# Substitutions in a nanobody against a Gyd domain protein

The target is a Gyd domain protein from Halobacteriales.

Target sequence: MQTWVALVEVVDGEFQDLQELASLWGDINIELEEVDAELQETYALLGRYDFLVVFEAPDRESVFEVSLAAERHGLDMDSMEGVPIEDFGGLVGE

Starting nanobody, numbered sequentially along the chain: DVQLQASGGGSVQAGGSLRLSCVASQNLLLMWSMGWYRQVPGSQRERVALISNRRTSYAGSVEGRFTISRDNAKNSIYLQMNNLKPEDSAVYYCRAHDSSPYWGQGTQVTVSS

All structures and binding changes here are predictions from a computational model, not measurements.

## Round 1: W32N+L50V+S52N

Binder W32, in CDR1, rests against target A22, W25, L39 and T42. In CDR2, L50 touches target I30 and E33, while S52 meets target G26 and hydrogen-bonds to D27. Were the binder to carry W32N+L50V+S52N, how would it fare?

Likely far worse than the starting design, which remains the reference, the best design so far. No reliable binding pose emerges. Shrinking two hydrophobic side chains may leave gaps, but the three effects cannot be separated.

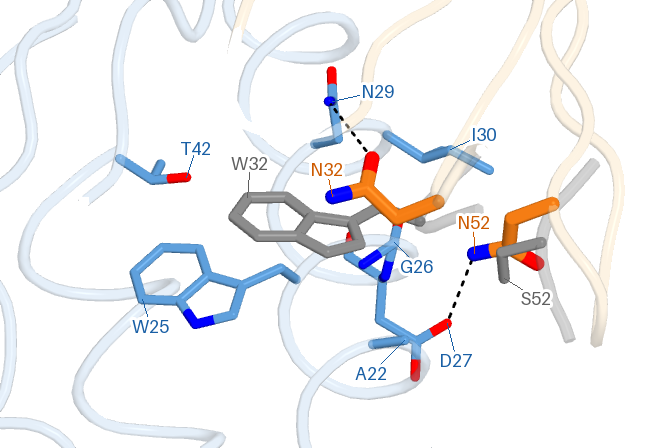
W32N and S52N near target A22, W25, G26 and D27, with old side chains gray, new ones orange and target residues blue. Dashes in these pictures mark polar contacts in a single prediction; some don't hold up in repeat predictions, and the text doesn't count them.

## Round 2: L50Y

Binder L50 sits against I30 and E33 on a target helix. Does L50Y represent an improvement in binding?

No, a large regression is predicted. The binder can no longer be placed with confidence, so there are no contacts to inspect. Tyrosine may be too bulky for this space.

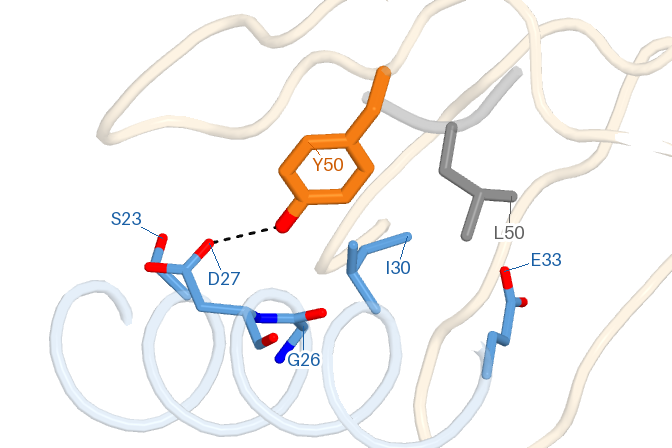
L50Y with target G26, D27, I30 and E33.

## Round 3: S100T

In CDR3, binder S100 hydrogen-bonds to E41 on a target strand. How does S100T look for binding?

Unremarkable, with predicted binding about the same, so the reference stands. Threonine leans on target E41 without the hydrogen bond, perhaps an even trade.

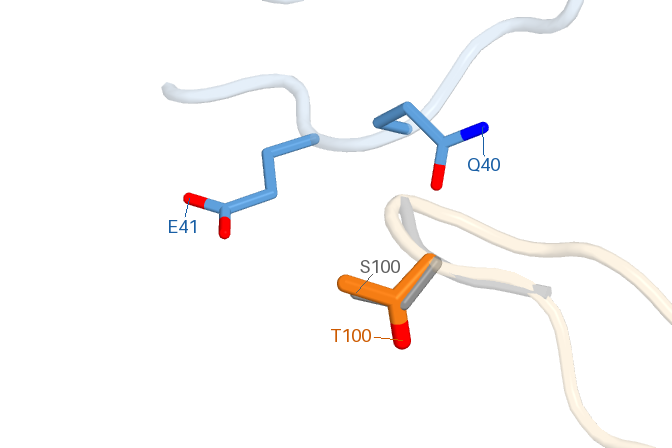
S100T beside target Q40 and E41.

## Round 4: L50V+R55F+S57G

In CDR2, binder L50 touches target I30 and E33, and binder S57 hydrogen-bonds to target E34. Binder R55 lies along target D27, I30 and E31, forming salt bridges with E31 and E34. Should we expect L50V+R55F+S57G to boost binding?

No, expect a steep decline, with no convincing complex. Removing polar partners from an acidic helix is a plausible cause, although the smaller valine could also contribute.

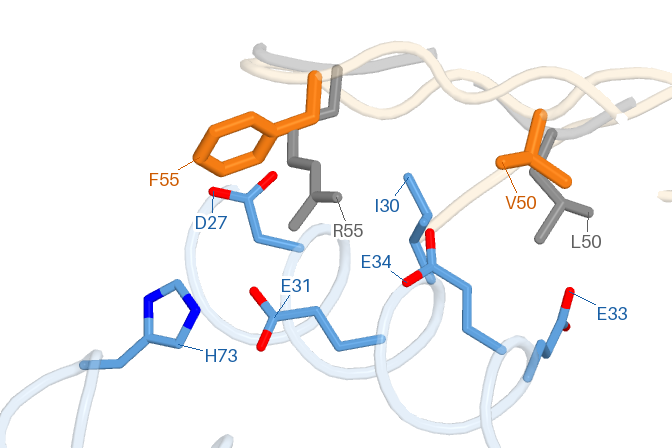
R55F and L50V with target I30, E31, E33 and E34.

## Round 5: L30I+W32V+H97Y

In CDR1, binder L30 touches target L18, and binder W32 covers target A22, W25, L39 and T42. In CDR3, H97 contacts target N29 and L39, hydrogen-bonding to the former and to the latter's backbone. Suppose L30I+W32V+H97Y were introduced: what would happen to binding?

It would probably weaken greatly. Binder I30 finds no stable partner, and V32 reaches only target A22 and G26. Binder Y97 lies against target L39 and Q40 and hydrogen-bonds to T42, while binder R54 lets go of target S23. Reduced packing and rearranged hydrogen bonds may both matter.

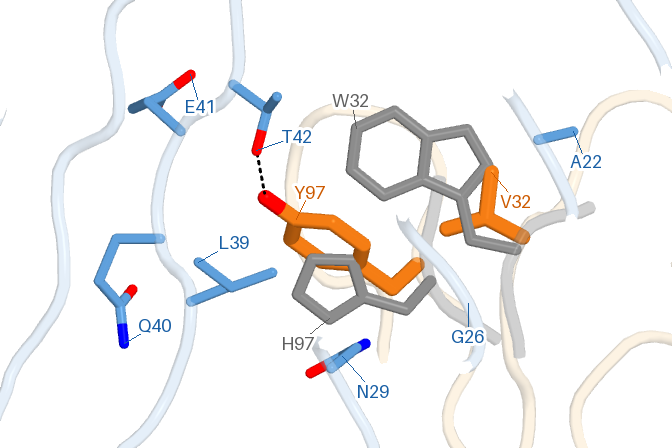
H97Y and W32V with target A22, G26, L39, Q40 and T42.

## Round 6: W32F

Binder W32 spans target A22 and W25 on the helix and L39 and T42 on the strand. Would W32F tighten or loosen the grip?

Tighten it, the model predicts, and this variant becomes the reference. Phenylalanine keeps the same partners, so the contacts alone do not explain the gain. Its smaller ring may fit this largely hydrophobic patch more comfortably.

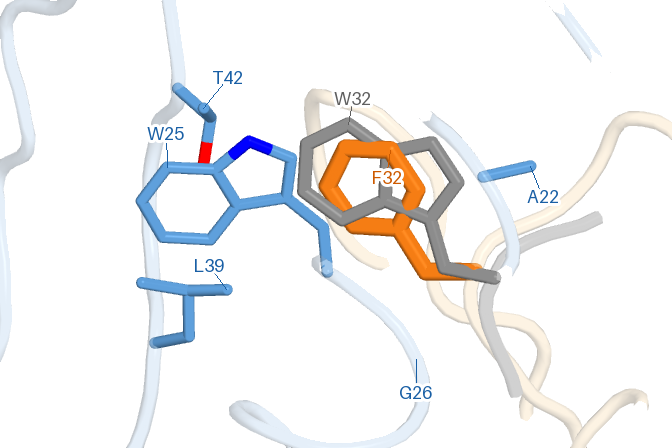
W32F among target A22, W25, L39 and T42.

## Round 7: P101I

Binder P101, in CDR3, rests on target Q40. How would a binder carrying P101I fare?

Likely on par with the reference, which is kept. Isoleucine touches target E38 as well as Q40, but a hydrophobic side chain probably gains little against these polar residues.

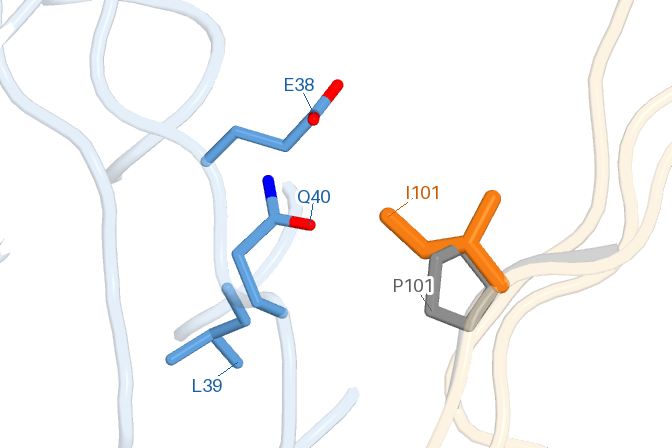
P101I alongside target E38, L39 and Q40.

## Round 8: R55V

Binder R55 lies across target D27 and I30 and forms salt bridges with E31 and E34. Is R55V an improvement?

No, it is a predicted regression. Valine retains only the contact with target I30. A short, nonpolar side chain presumably leaves the surrounding acids without a partner.

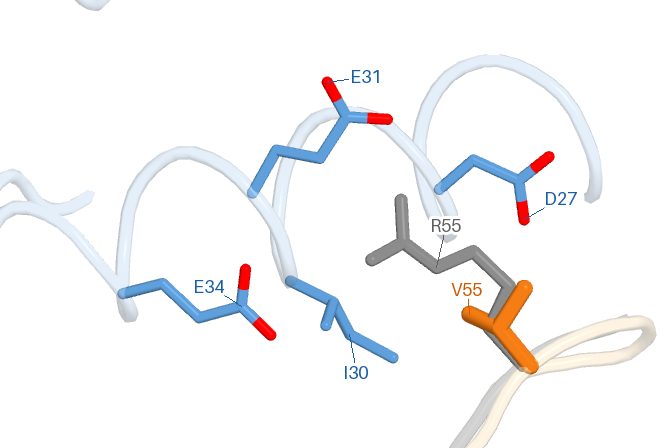
R55V with target D27, I30, E31 and E34.

## Round 9: S99G

In CDR3, the backbone of binder S99 hydrogen-bonds to that of target T42. How does S99G look for binding?

Promising: predicted binding improves, and the reference now carries W32F+S99G. Glycine keeps that bond, and its backbone makes a further one to target T42. Binder S100 also gains a hydrogen bond to the backbone of target Q40. Glycine's flexibility and lack of a side chain may let the loop settle closer to the strand.

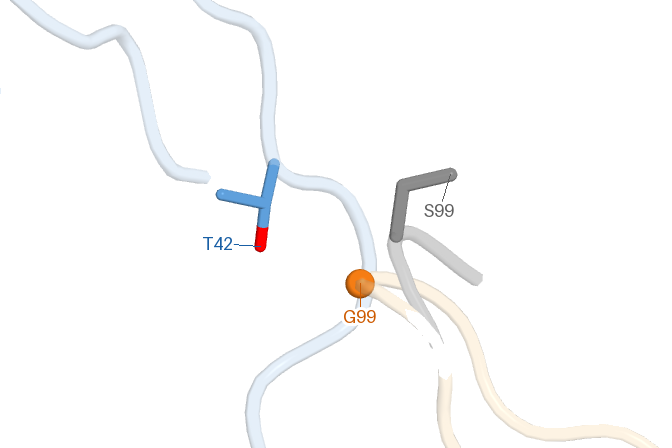
S99G next to target T42.

## Round 10: L29F+L50I+R55F

Binder L29, in CDR1, touches target Q19, and binder L50 meets target I30 and E33. Binder R55 contacts target D27 and I30 and pairs with the charges of E31 and E34. Should we expect a boost from L29F+L50I+R55F?

No, expect a decline. Binder F29 only grazes target Q19 and A22, I50 keeps leucine's partners, and F55 touches just target D27. Binder S52 gains contact with target I30, but binder L30, R47 and N53 shed interactions. Losing polarity at position 55 would fit round 8, though it is not isolated here.

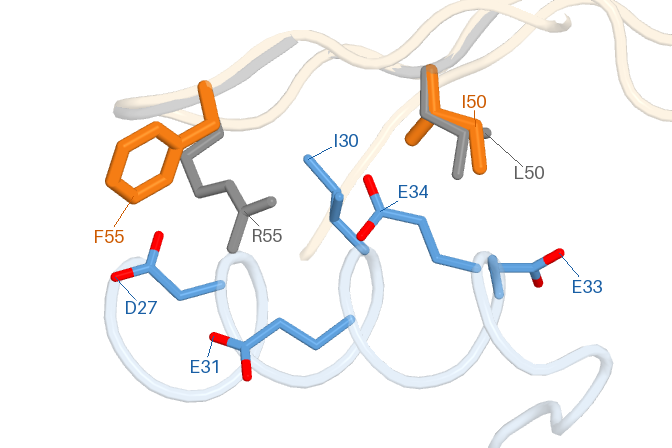
R55F and L50I with target D27, I30, E31, E33 and E34.

## Round 11: P101I

Binder P101 still touches target Q40, now with G99 nearby in its loop. Suppose P101I were introduced in this setting: what would happen to binding?

Probably little change, and proline stays. Isoleucine shifts to target E38. Binder Y37 and R47 lose hydrogen bonds to target E33, and binder H97 stops resting on target N29. The contacts do not explain why these losses cost so little.

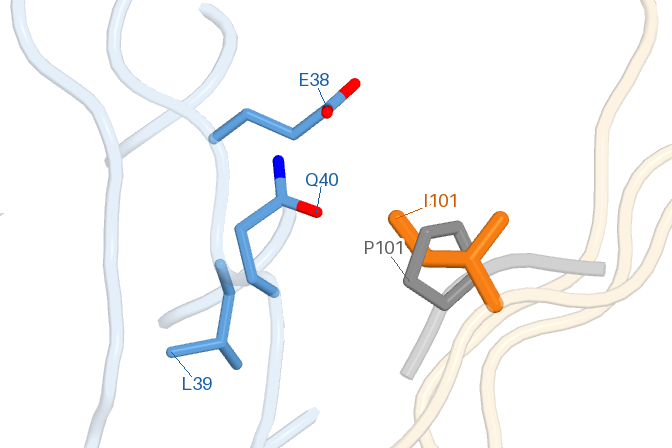
P101I near target E38, L39 and Q40.

## Round 12: L30E

Binder L30 lies against target L18 and Q19. Would L30E tighten or loosen the grip?

Neither, likely, so the reference is unchanged. Glutamate keeps contact with target L18 but not Q19. Its methylene groups may supply what little packing this position needs.

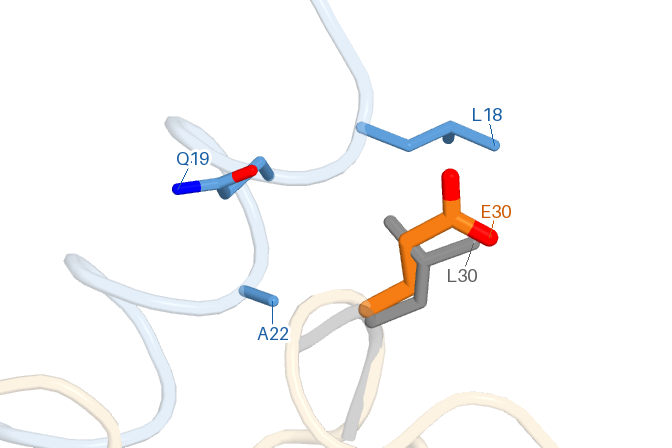
L30E with target L18, Q19 and A22.

## Round 13: F32L

Binder F32 contacts target A22, W25, L39 and T42. Were the binder to carry F32L, how would it compare?

Likely far worse than the reference. Leucine holds target A22 and W25 but misses the strand. Binder L29 and L30 also lose their target contacts, while binder R54 and P101 gain packing against target D27 and E38, respectively. An aromatic ring seems necessary to span helix and strand, consistent with the asparagine and valine variants.

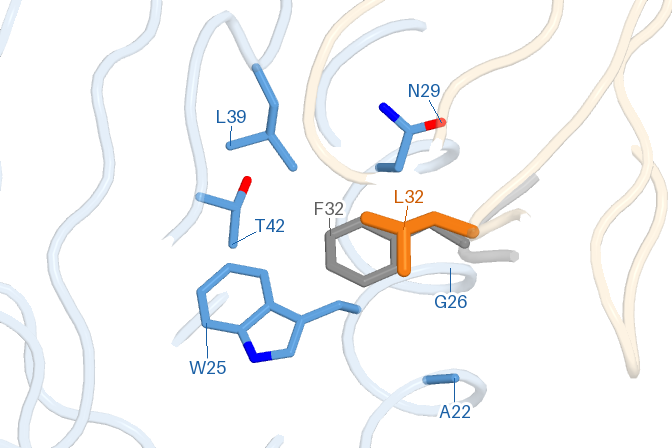
F32L among target A22, W25, L39 and T42.

## Round 14: M31N+R55H+G99K

Binder M31, in CDR1, just brushes target A22. Binder R55 touches target D27 and I30 and forms salt bridges with E31 and E34, while the backbone of binder G99 bonds to target T42. Does M31N+R55H+G99K improve binding?

No, the prediction is a severe regression, without a trustworthy pose. Lysine may crowd the loop against the strand, and histidine may fall short of the acids, but neither can be singled out.

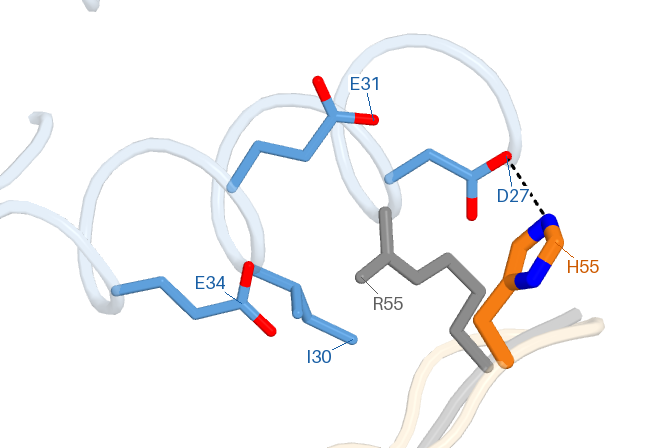
R55H with target D27, I30, E31 and E34.

## Round 15: F32W+D98L+S100R

Binder F32 covers target A22, W25, L39 and T42. In CDR3, D98 has no lasting target contact, and S100 hydrogen-bonds to target E41 and the backbone of Q40. How does F32W+D98L+S100R look?

Promising: modelled binding improves, and this becomes the reference. Binder W32 keeps the ring's partners, L98 still makes no persistent contact, and R100 lies against target E41 in a salt bridge. Binder H97 gains a hydrogen bond to target N29, and binder P101 reaches target E38.

Adding a positive charge and removing a negative one plausibly suits this acidic surface. No single substitution can take the credit, however, and round 6 favors phenylalanine when position 32 changes alone.

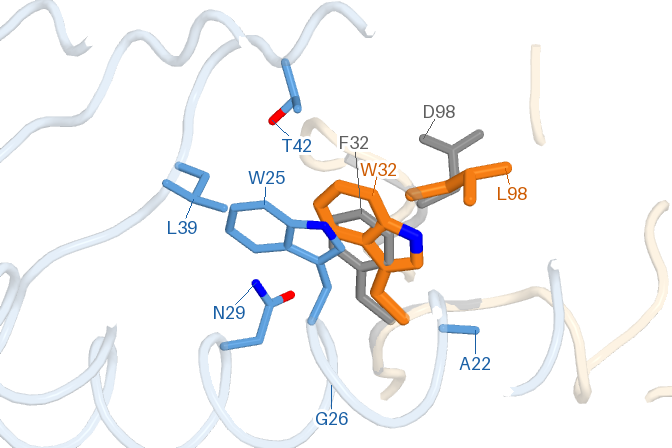
F32W and D98L with target A22, W25, N29, L39 and T42.

## Round 16: G99M

Binder G99 hydrogen-bonds to target T42 through its backbone. Should we expect G99M to boost binding?

No, expect a sharp decline. Methionine keeps only the backbone-to-backbone bond with target T42. Binder H97 loses its hydrogen bonds to target N29 and L39, and binder R95 trades a salt bridge with target E38 for a hydrogen bond to target N29. Bulk here probably displaces CDR3, which would also fit the lysine variant.

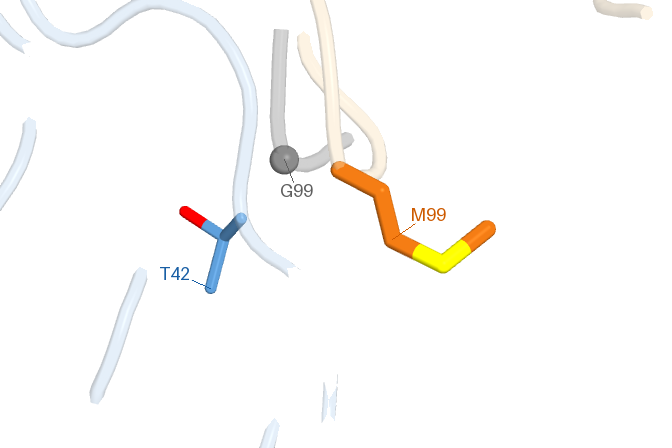
G99M next to target T42.

## Round 17: L29N

Binder L29 rests against target Q19. Suppose L29N were introduced: what would become of binding?

It would probably change very little, and leucine is retained. Asparagine still touches target Q19, suggesting that this contact needs no hydrophobic side chain. Binder R47, in the framework, gains a salt bridge with target D36 without evident benefit.

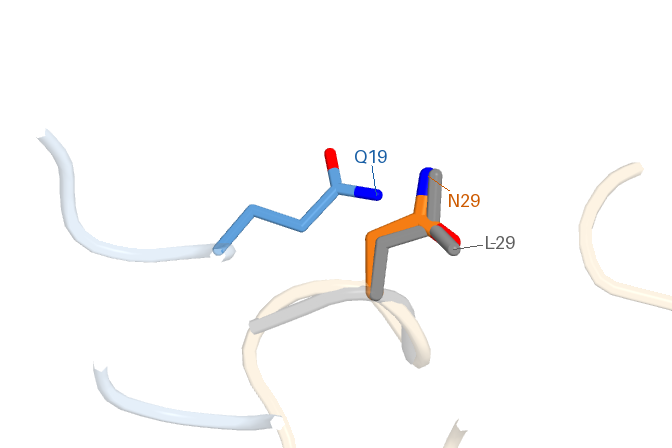
L29N beside target Q19.

## Round 18: R55Q

Binder R55 now touches target D27 and I30, with a salt bridge to E31 alone. Would R55Q tighten or loosen the grip?

Likely neither, so arginine stays. Glutamine gives up target I30 and E31 but lies against D27 and hydrogen-bonds to it. Set beside R55V, this suggests that a polar partner for the acids can suffice without a charge, at least in this reference.

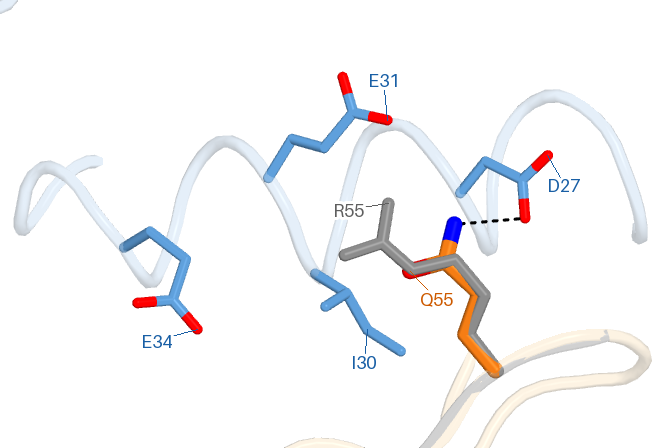
R55Q with target D27, I30, E31 and E34.

## What the target wants from a binder

The best design comes from round 15 and is predicted to bind far better than the start. With position 32 back to tryptophan, its net change is D98L+S99G+S100R.

Final sequence: DVQLQASGGGSVQAGGSLRLSCVASQNLLLMWSMGWYRQVPGSQRERVALISNRRTSYAGSVEGRFTISRDNAKNSIYLQMNNLKPEDSAVYYCRAHLGRPYWGQGTQVTVSS

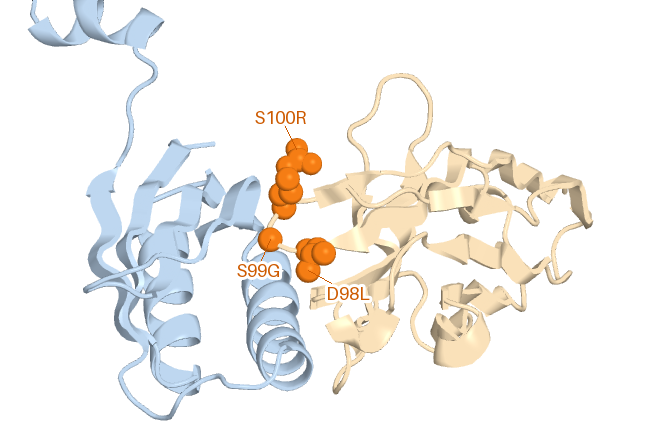
The final complex, with the target pale blue, the binder pale orange and side chains that differ from the start as orange spheres.

The predictions favor phenylalanine or tryptophan at binder position 32, bridging target A22 and W25 to L39 and T42. In CDR3 they favor glycine at 99, whose backbone bonds to target T42. Binder H97 engages target N29 and L39 and appears worth keeping. Arginine at 100, facing target E41, and leucine at 98 are supported only as part of a combination.

Along the acidic helix, the predictions favor keeping binder L50 against target I30 and E33, with a long polar side chain, arginine or glutamine, at 55. Binder Y37, R47 and R95 surround target E33, and binder R54 pairs with target D27, though none of these is tested by substitution. Binder positions 29, 30 and 101 tolerate the single changes tried.

The predictions argue against a smaller, nonaromatic residue at 32, a bulky ring at 50, a nonpolar residue at 55 and a long side chain at 99.